Redesigning a minibinder against a bacterial N-acetyltransferase

The target was an N-acetyltransferase from the Bacteroidota/Chlorobiota group, and the sequence used may be one domain of it. The site comprised an exposed strand near its N-terminus and a neighbouring helix.

Target sequence: MAKSETIINTERLQLREIVDSDLENIFNGLSNEDVTKYYAVSFSSLEETKTQMEWYKNLRHEKTGIWWAICSKDHQIFYGAIGYNDLDQEHQKAEIGFWLLPQFWRQGFIKEALSPVIDYGFTILNLHRIEAFVESGNEASSRMLKSKSFNYEGTLRECELKSNHFISLDVFAKINQSTS

Starting binder, 71 residues: MLEEFLKEKGLEFELDGEELVIRKGDKEVEARYHESPDMKTFTYYDPEENILQYFTDAKEFVEEIDELLSR

Predicted complex (target, then binder):
């Protein structure tokens, strides 16, 4: 298949690949303490956020991942982001991640976006295994992943230093049932 | 539902496994139908825009295909 951009269309959402004009929206999300409380990265300025924008481009170029902006159908509203990191074509696995701007929480947007992104991973990216790493205590993400039939596989105890204390990561995974 | 939406728009189609070919006059588009336990998905590659379009709703997919084939 030729290299292409991907647009995922759901009932209320269009997931389009993140572009440079998303800089302010990405900054607003990844500079918000409520969003980054359980997220791996954060930024304190628009200038710092430009490195994230370059990272999205490098993922596609190097074929190590893909991230989408979660938008309204008419592209007027940016809700958040969802995507894959650490795409490993040899072992057919990747890590899924997601976040929303706080004003759009609890409207079912992540639930709506997750299913087609998971299916995309299995059918288009040919993944066998989709992983998620959730900071222990993040009950909302854990419940969301379980609702999508991810299985808990264990906890990596105190594996990451964050804000001068060690955090644990709960490992979830979903295995492709229809790869044969 | 998919077949009903296609017929409503007057679109001819062939479905063989996951391969879906949709026609209007002398124009056609090749698409993929996939069904998982949780959902049905419809994809097509737009070579002019170099975009893979992926849909979770059959009606929206058919409306997009009808618009594409009517250009």
């Amino acid at each position: 298949m030729a290299k292409s951009e991907t647009i995922i269309n759901t009932e209320r959402l269009q997931l389009r690949e993140i572009v440079d004009s998303d800089l302010e929206n990405i900054f607003n999300g990844l500079s918000n303490e409520d969003v980054t409380k359980y997220y791996a990265v954060s930024f304190s300025s628009l200038e710092e956020t430009k490195t994230q924008m370059e990272w999205y481009k490098n993922l596609r170029h190097e074929k190590t991942g893909i991230w989408w902006a979660i938008c309204s159908k008419d592209h007027q509203i940016f809700y958040g982001a969802i995507g894959y990191n650490d795409l490993d074509q040899e072992h057919q696995k990747a890590e899924i991640g997601f976040w929303l701007l706080p004003q759009f929480w609890r409207q079912g947007f992540i639930k709506e976006a997750l299913s087609p992104v998971i299916d995309y991973g299995f059918t288009i990216l040919n993944l066998h295994r989709i992983e998620a790493f959730v900071e222990s205590g993040n009950e909302a993400s854990s419940r969301m992943l379980k609702s999508k039939s991810f299985n808990y596989e264990g906890t990596l105890r105190e594996c990451e230093l964050k804000s001068n204390h060690f955090i644990s990561l709960d490992v979830f995974a979903k295995i492709n049932q229809s790869t044969s | 539902m998919l077949e009903e939406f296609l017929k409503e728009k007057g679109l001819e189609f062939e479905l063989d496994g996951e391969e879906l070919v949709i026609r209007k006059g002398d124009k056609e588009v090749e698409a993929r139908y996939h069904e998982s336990p949780d959902m049905k998905t419809f994809t097509y590659y737009d070579p002019e825009e170099n975009i893979l379009q992926y849909f979770t709703d059959a009606k929206e997919f058919v409306e997009e295909i009808d618009e594409l084939l009517s250009r």

All structures and binding outcomes here were computed, not measured.

Initially, the binder's fifth strand, residues 50 to 55, paired with the target's strand through backbone hydrogen bonds to Glu5, Ile7 and Asn9. Binder side chains also reached the target helix between Ser115 and Ile124. This binder served as the current lead until a design outperformed it.

The first design combined R32D and E60I. Binder Arg32 had grazed target Thr123 and Ile124, while Glu60, on the binder's second helix, formed a salt bridge with target Lys73. The thing to know about this pair is that it weakened the predicted interaction, so it was dropped. Asp32 made no lasting contact, and Ile60 only brushed target Thr10, Glu11 and Lys73. Losing the charge pair plausibly hurt, although either replacement could have been responsible.

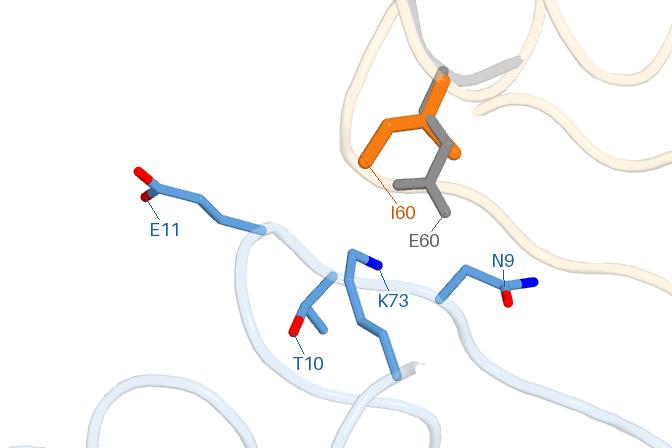
E60I near target Asn9, Thr10, Glu11 and Lys73, with the old side chain gray, the new one orange and target residues blue. Dashes in these pictures mark polar contacts in a single prediction; the text goes by what most predictions agree on, which may be fewer bonds.

Next came D38E with F55Y. Asp38, in a binder loop, had hardly reached target Lys174, and binder Phe55 rested against target Asn9. For this variant, the predicted strength of binding persisted, and the current lead stayed. The longer Glu38 formed a salt bridge with Lys174, and Tyr55 kept the ring against Asn9. The added charge pair brought no evident net benefit.

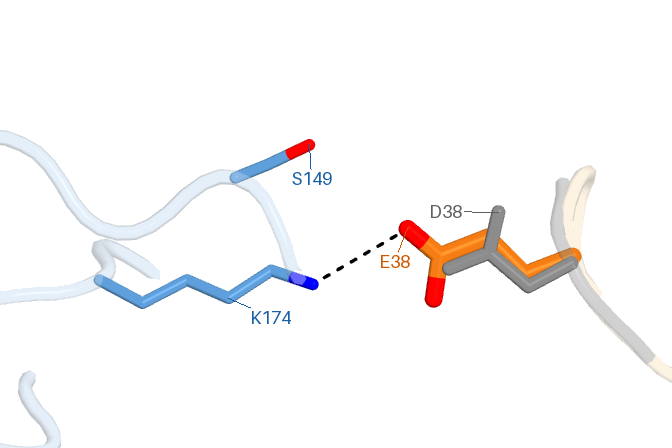
D38E beside target Ser149 and Lys174.

Another design paired M39V with I51V. Met39, on the binder's fourth strand, had packed against target Ser115 and Pro116, and binder Ile51 against target Ile7. After these replacements, the predicted affinity was higher, and this design became the current lead. Val39 touched target Ser115 and Asp119, while Val51 touched Glu5 as well as Ile7. Binder Thr41 now packed against and hydrogen-bonded to Asp119, and binder Asp38 paired with Lys174. Valine is compact and suits strands, so it may have let the sheet settle against the helix, but neither replacement was tested alone.

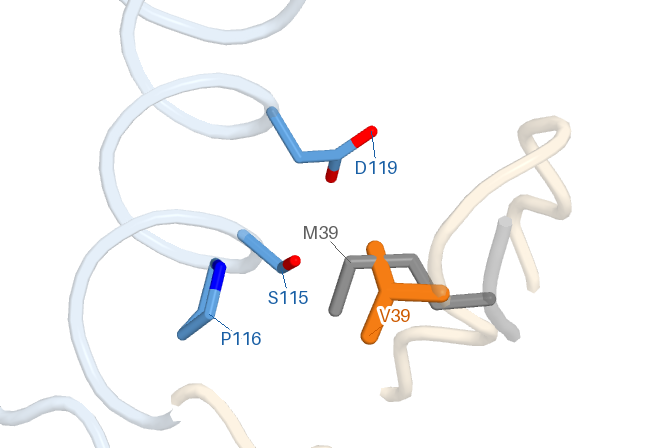
M39V beside target Ser115, Pro116 and Asp119.

V39M and F55L were then tried together, where binder Val39 had met target Ser115 and Asp119 and Phe55 had covered target Asn9. The models suggested that the pair might render the binder less potent than the current lead, which was retained. Met39 returned to Ser115 and Pro116, and Leu55 still touched Asn9. The binder lost Asp38's salt bridge, Thr41's packing on Asp119 and Val51's contact with Glu5. Methionine may have undone the closer fit, though removing the aromatic ring could also have mattered.

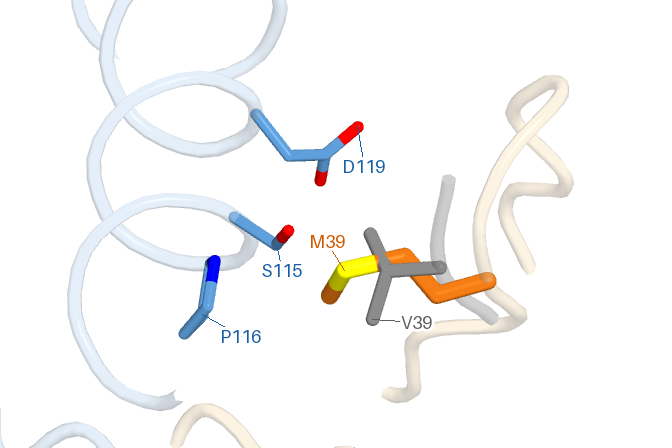
V39M beside target Ser115, Pro116 and Asp119.

N50D altered the start of the binder's pairing strand, where Asn50 lay against target Ser4 and made a backbone hydrogen bond with Glu5. Should the binder carry N50D, the prediction ran, its affinity would hold steady, so Asn50 stayed. Asp50 kept those contacts and added a hydrogen bond to Ser4. Near the target's terminus, such a bond may be worth little more than the bond to water it displaces.

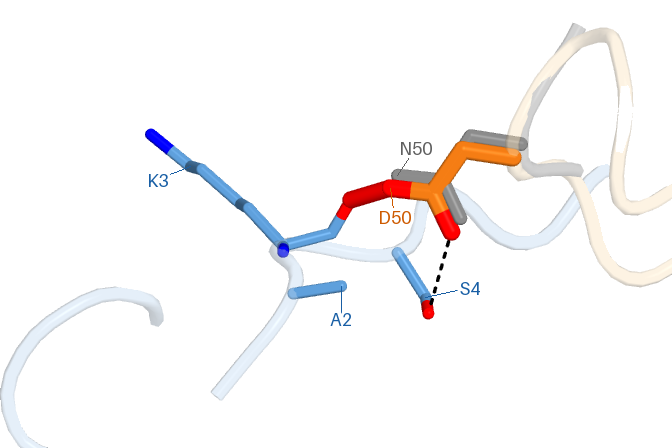
N50D beside target Ala2, Lys3 and Ser4.

The next design carried V39E and V51F. The binder's Val39 had sat on target Ser115 and Asp119, and its Val51 on target Glu5 and Ile7. Following these replacements, the modelled complex showed severely impaired binding, and both were discarded. The binder adopted a different pose, with Glu39 forming a salt bridge to target Lys148 and Phe51 touching only Ile7. Repulsion from Asp119, the bulk of phenylalanine, or both may have disfavored the original arrangement.

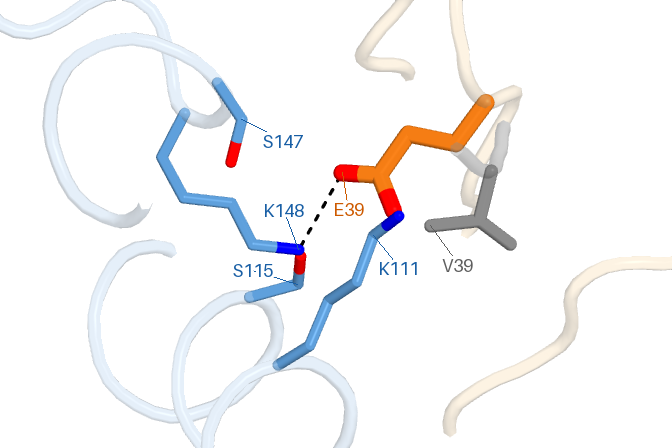
V39E near target Lys111, Ser115, Ser147 and Lys148, with the old binder laid onto the new pose.

Q53E introduced a charge midway along the pairing strand, where binder Gln53 hydrogen-bonded to target Asn9. The thing to know about Q53E is that it weakened the computed interaction, leaving the current lead in place. Glu53 still bonded to Asn9 and also packed against it, while binder Thr41 lost its packing on target Asp119. The local contacts did not explain the decline, but a carboxylate costs more to strip of water than a neutral amide does.

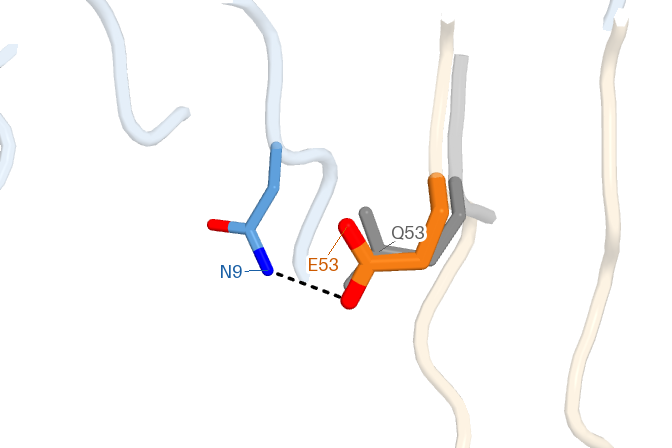
Q53E beside target Asn9, with the old binder laid onto the new pose.

Y54M addressed the centre of the interface. Binder Tyr54 had packed among target Ile8, Pro116 and Tyr120, hydrogen-bonding to Asp119 and the backbone of Tyr120. For the Y54M variant, the predicted strength of binding grew, making it the current lead. Met54 gave up those side-chain hydrogen bonds but kept the packing and the backbone pairing with target Ile7 and Asn9, and binder Gln53 gained contact with Ile7. A flexible, nonpolar side chain probably fitted this largely hydrophobic pocket better than a rigid ring with a hydroxyl.

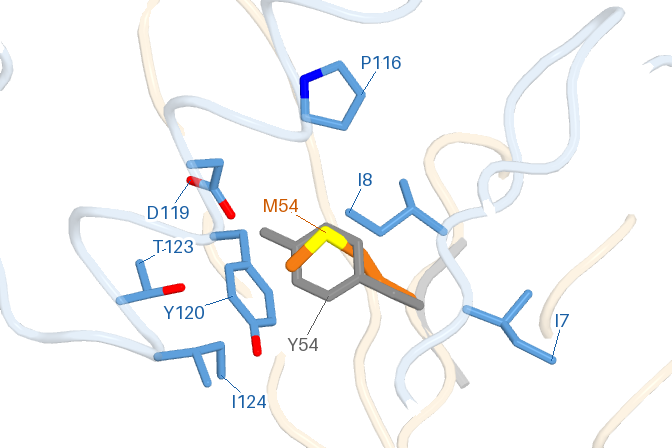
Y54M among target Ile7, Ile8, Pro116, Asp119, Tyr120, Thr123 and Ile124.

P37S changed a binder loop residue that had no consistent contact with the target. After P37S, the predicted affinity was about the same, and it was not kept. Ser37 also stayed clear, but its neighbour Asp38 exchanged target Lys174 for a salt bridge with Lys148 and a hydrogen bond to Ser115. The loop seemed able to use either lysine.

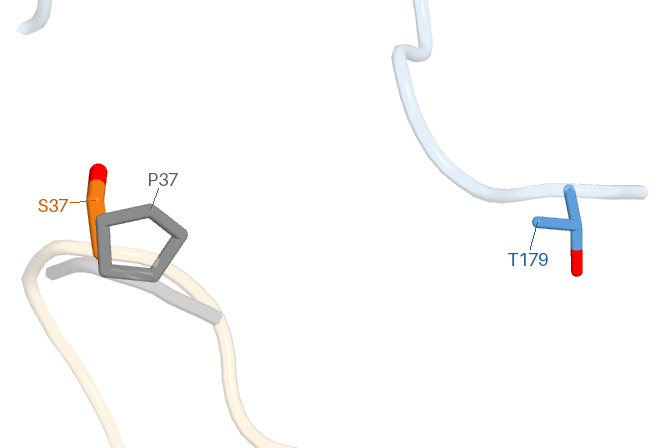
P37S with target Thr179.

N50Q was then combined with L52Y. Binder Asn50 had engaged target Lys3, Ser4 and Glu5, while binder Leu52 packed against target Thr6 and Ile124. The pair appeared to leave the binder as potent in prediction as the current lead, which stood. Gln50 lost regular contact, and Tyr52 packed against Ser4 and Thr6 while keeping its backbone bonds to Glu5 and Ile7. Either this end of the strand was tolerant, or the ring's new packing offset the losses.

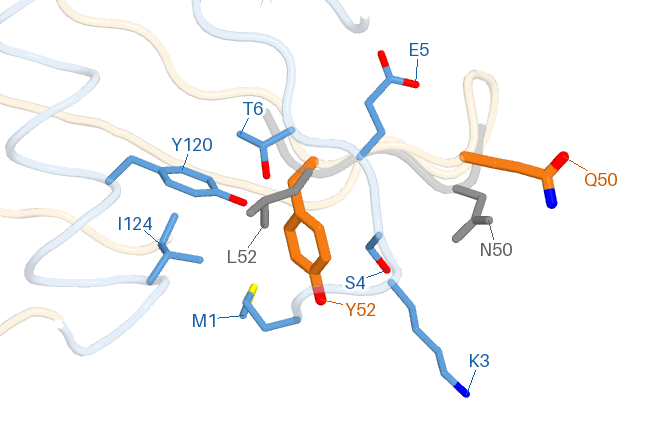
L52Y and N50Q near target Lys3, Ser4, Glu5, Thr6, Tyr120 and Ile124.

A further design joined D38Q to F55L. Binder Asp38 had held the salt bridge with target Lys174, and Phe55 had lain on target Asn9. Should the binder carry both, its affinity was expected to fall sharply, so neither was adopted. Gln38 hydrogen-bonded to Lys174 and to the backbone of target Lys148. Leu55 still touched Asn9, but binder Met54 lost one of its backbone bonds to that residue. Neutral contacts may have substituted poorly for the charge pair, and leucine may have supported the strand less well.

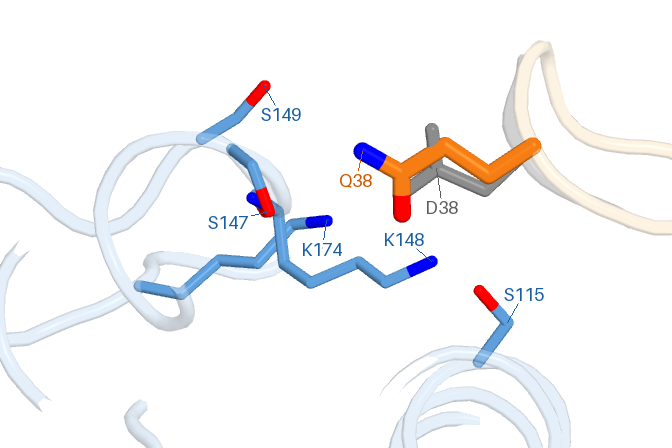
D38Q among target Ser115, Ser147, Lys148, Ser149 and Lys174.

V39M with T41N altered the binder's fourth strand, where Val39 had touched target Ser115 and Asp119 and Thr41 had packed against and hydrogen-bonded to Asp119. Following these replacements, the complex showed greatly impaired predicted binding, and the current lead remained. Met39 spread across Ser115, Pro116 and Asp119, but Asn41 only skimmed Asp119 and Thr123, and binder Met54 lost contact with target Pro116. Short, branched side chains seemed to suit this helix face, although the two effects could not be separated.

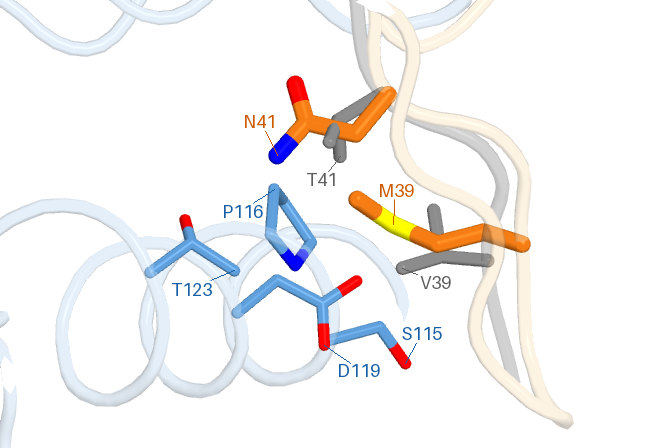
V39M and T41N beside target Ser115, Pro116, Asp119 and Thr123.

L52F and F55G came next. Binder Leu52 had packed against target Thr6 and Ile124, and Phe55 against target Asn9. The thing to know about this combination is that it weakened the modelled interaction, so it was set aside. Phe52 lay on Ser4 and Thr6, Gly55 scarcely met Asn9, and binder Asn50 lost its backbone pairing with target Glu5. Since a ring at position 52 had been tolerated earlier, glycine was the likelier cause, as it offers little packing and tends to destabilize strands.

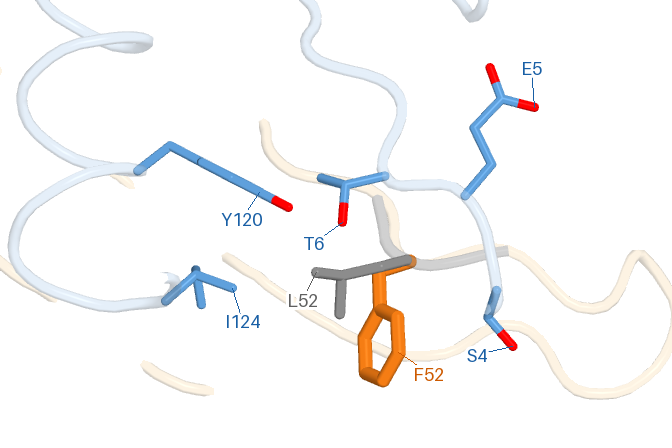
L52F near target Ser4, Glu5, Thr6, Tyr120 and Ile124.

N50K replaced the binder asparagine that had bonded to the backbones of target Lys3 and Glu5 and rested on Ser4. For the N50K variant, the computed strength of binding persisted, and the current lead was unchanged. Lys50 retained only the backbone bond with Glu5. With acidic, neutral and basic residues all tolerated, this side chain apparently mattered little.

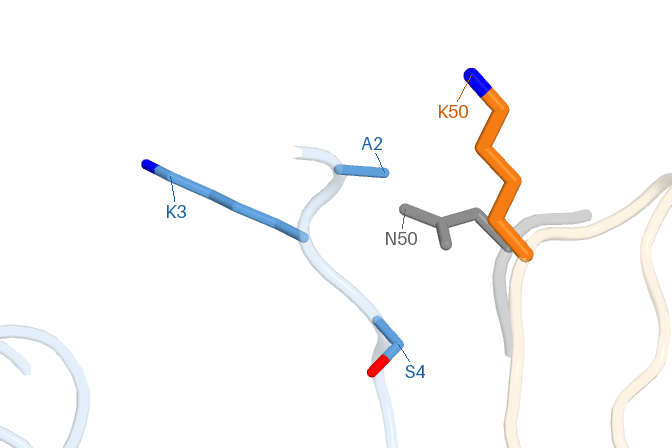
N50K beside target Ala2, Lys3 and Ser4.

F55Y was then paired with E64S. Binder Phe55 had packed against target Asn9, while Glu64, on the binder's second helix, had no stable target contact. After these replacements, the predicted affinity was higher, and this design became the current lead. Tyr55 still packed against Asn9, and Ser64 remained out of contact, so the contacts did not explain the gain. F55Y had earlier accompanied a neutral result, and neither replacement could be credited alone.

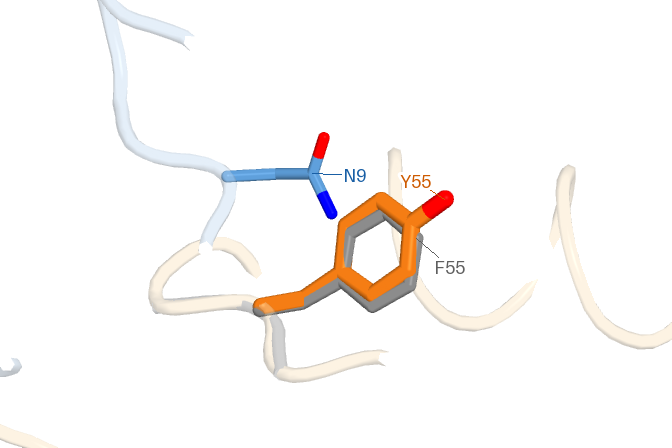
F55Y beside target Asn9.

That design was the best overall, carrying M39V, I51V, Y54M, F55Y and E64S. Its predicted binding was far better than the starting binder's, and its interface was modelled with confidence.

Final binder: MLEEFLKEKGLEFELDGEELVIRKGDKEVEARYHESPDVKTFTYYDPEENVLQMYTDAKEFVESIDELLSR

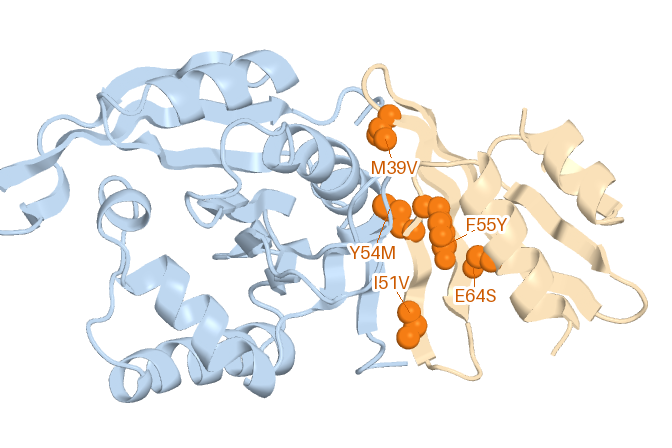
The final complex, with the target pale blue, the binder pale orange and side chains that differ from the start as orange spheres.

For this target, the predictions favor a binder strand paired with the backbone of target Glu5, Ile7 and Asn9. Along that binder strand, they favor a compact valine at 51, neutral glutamine at 53, flexible, nonpolar methionine at 54 for the pocket of target Ile8, Pro116 and Tyr120, and an aromatic ring at 55 over target Asn9. Against the target helix, they favor the binder's short, branched Val39 and Thr41 near Ser115 and Asp119. Acidic residues at binder positions 38 and 60 appear worth keeping opposite target Lys174 and Lys73, while positions 37, 50 and probably 52 allow more freedom.

The predictions argue against glutamate at binder position 53 and, on evidence from combined replacements only, against methionine or glutamate at 39, asparagine at 41, phenylalanine at 51, leucine or glycine at 55, and removing the charge at 38 or 60.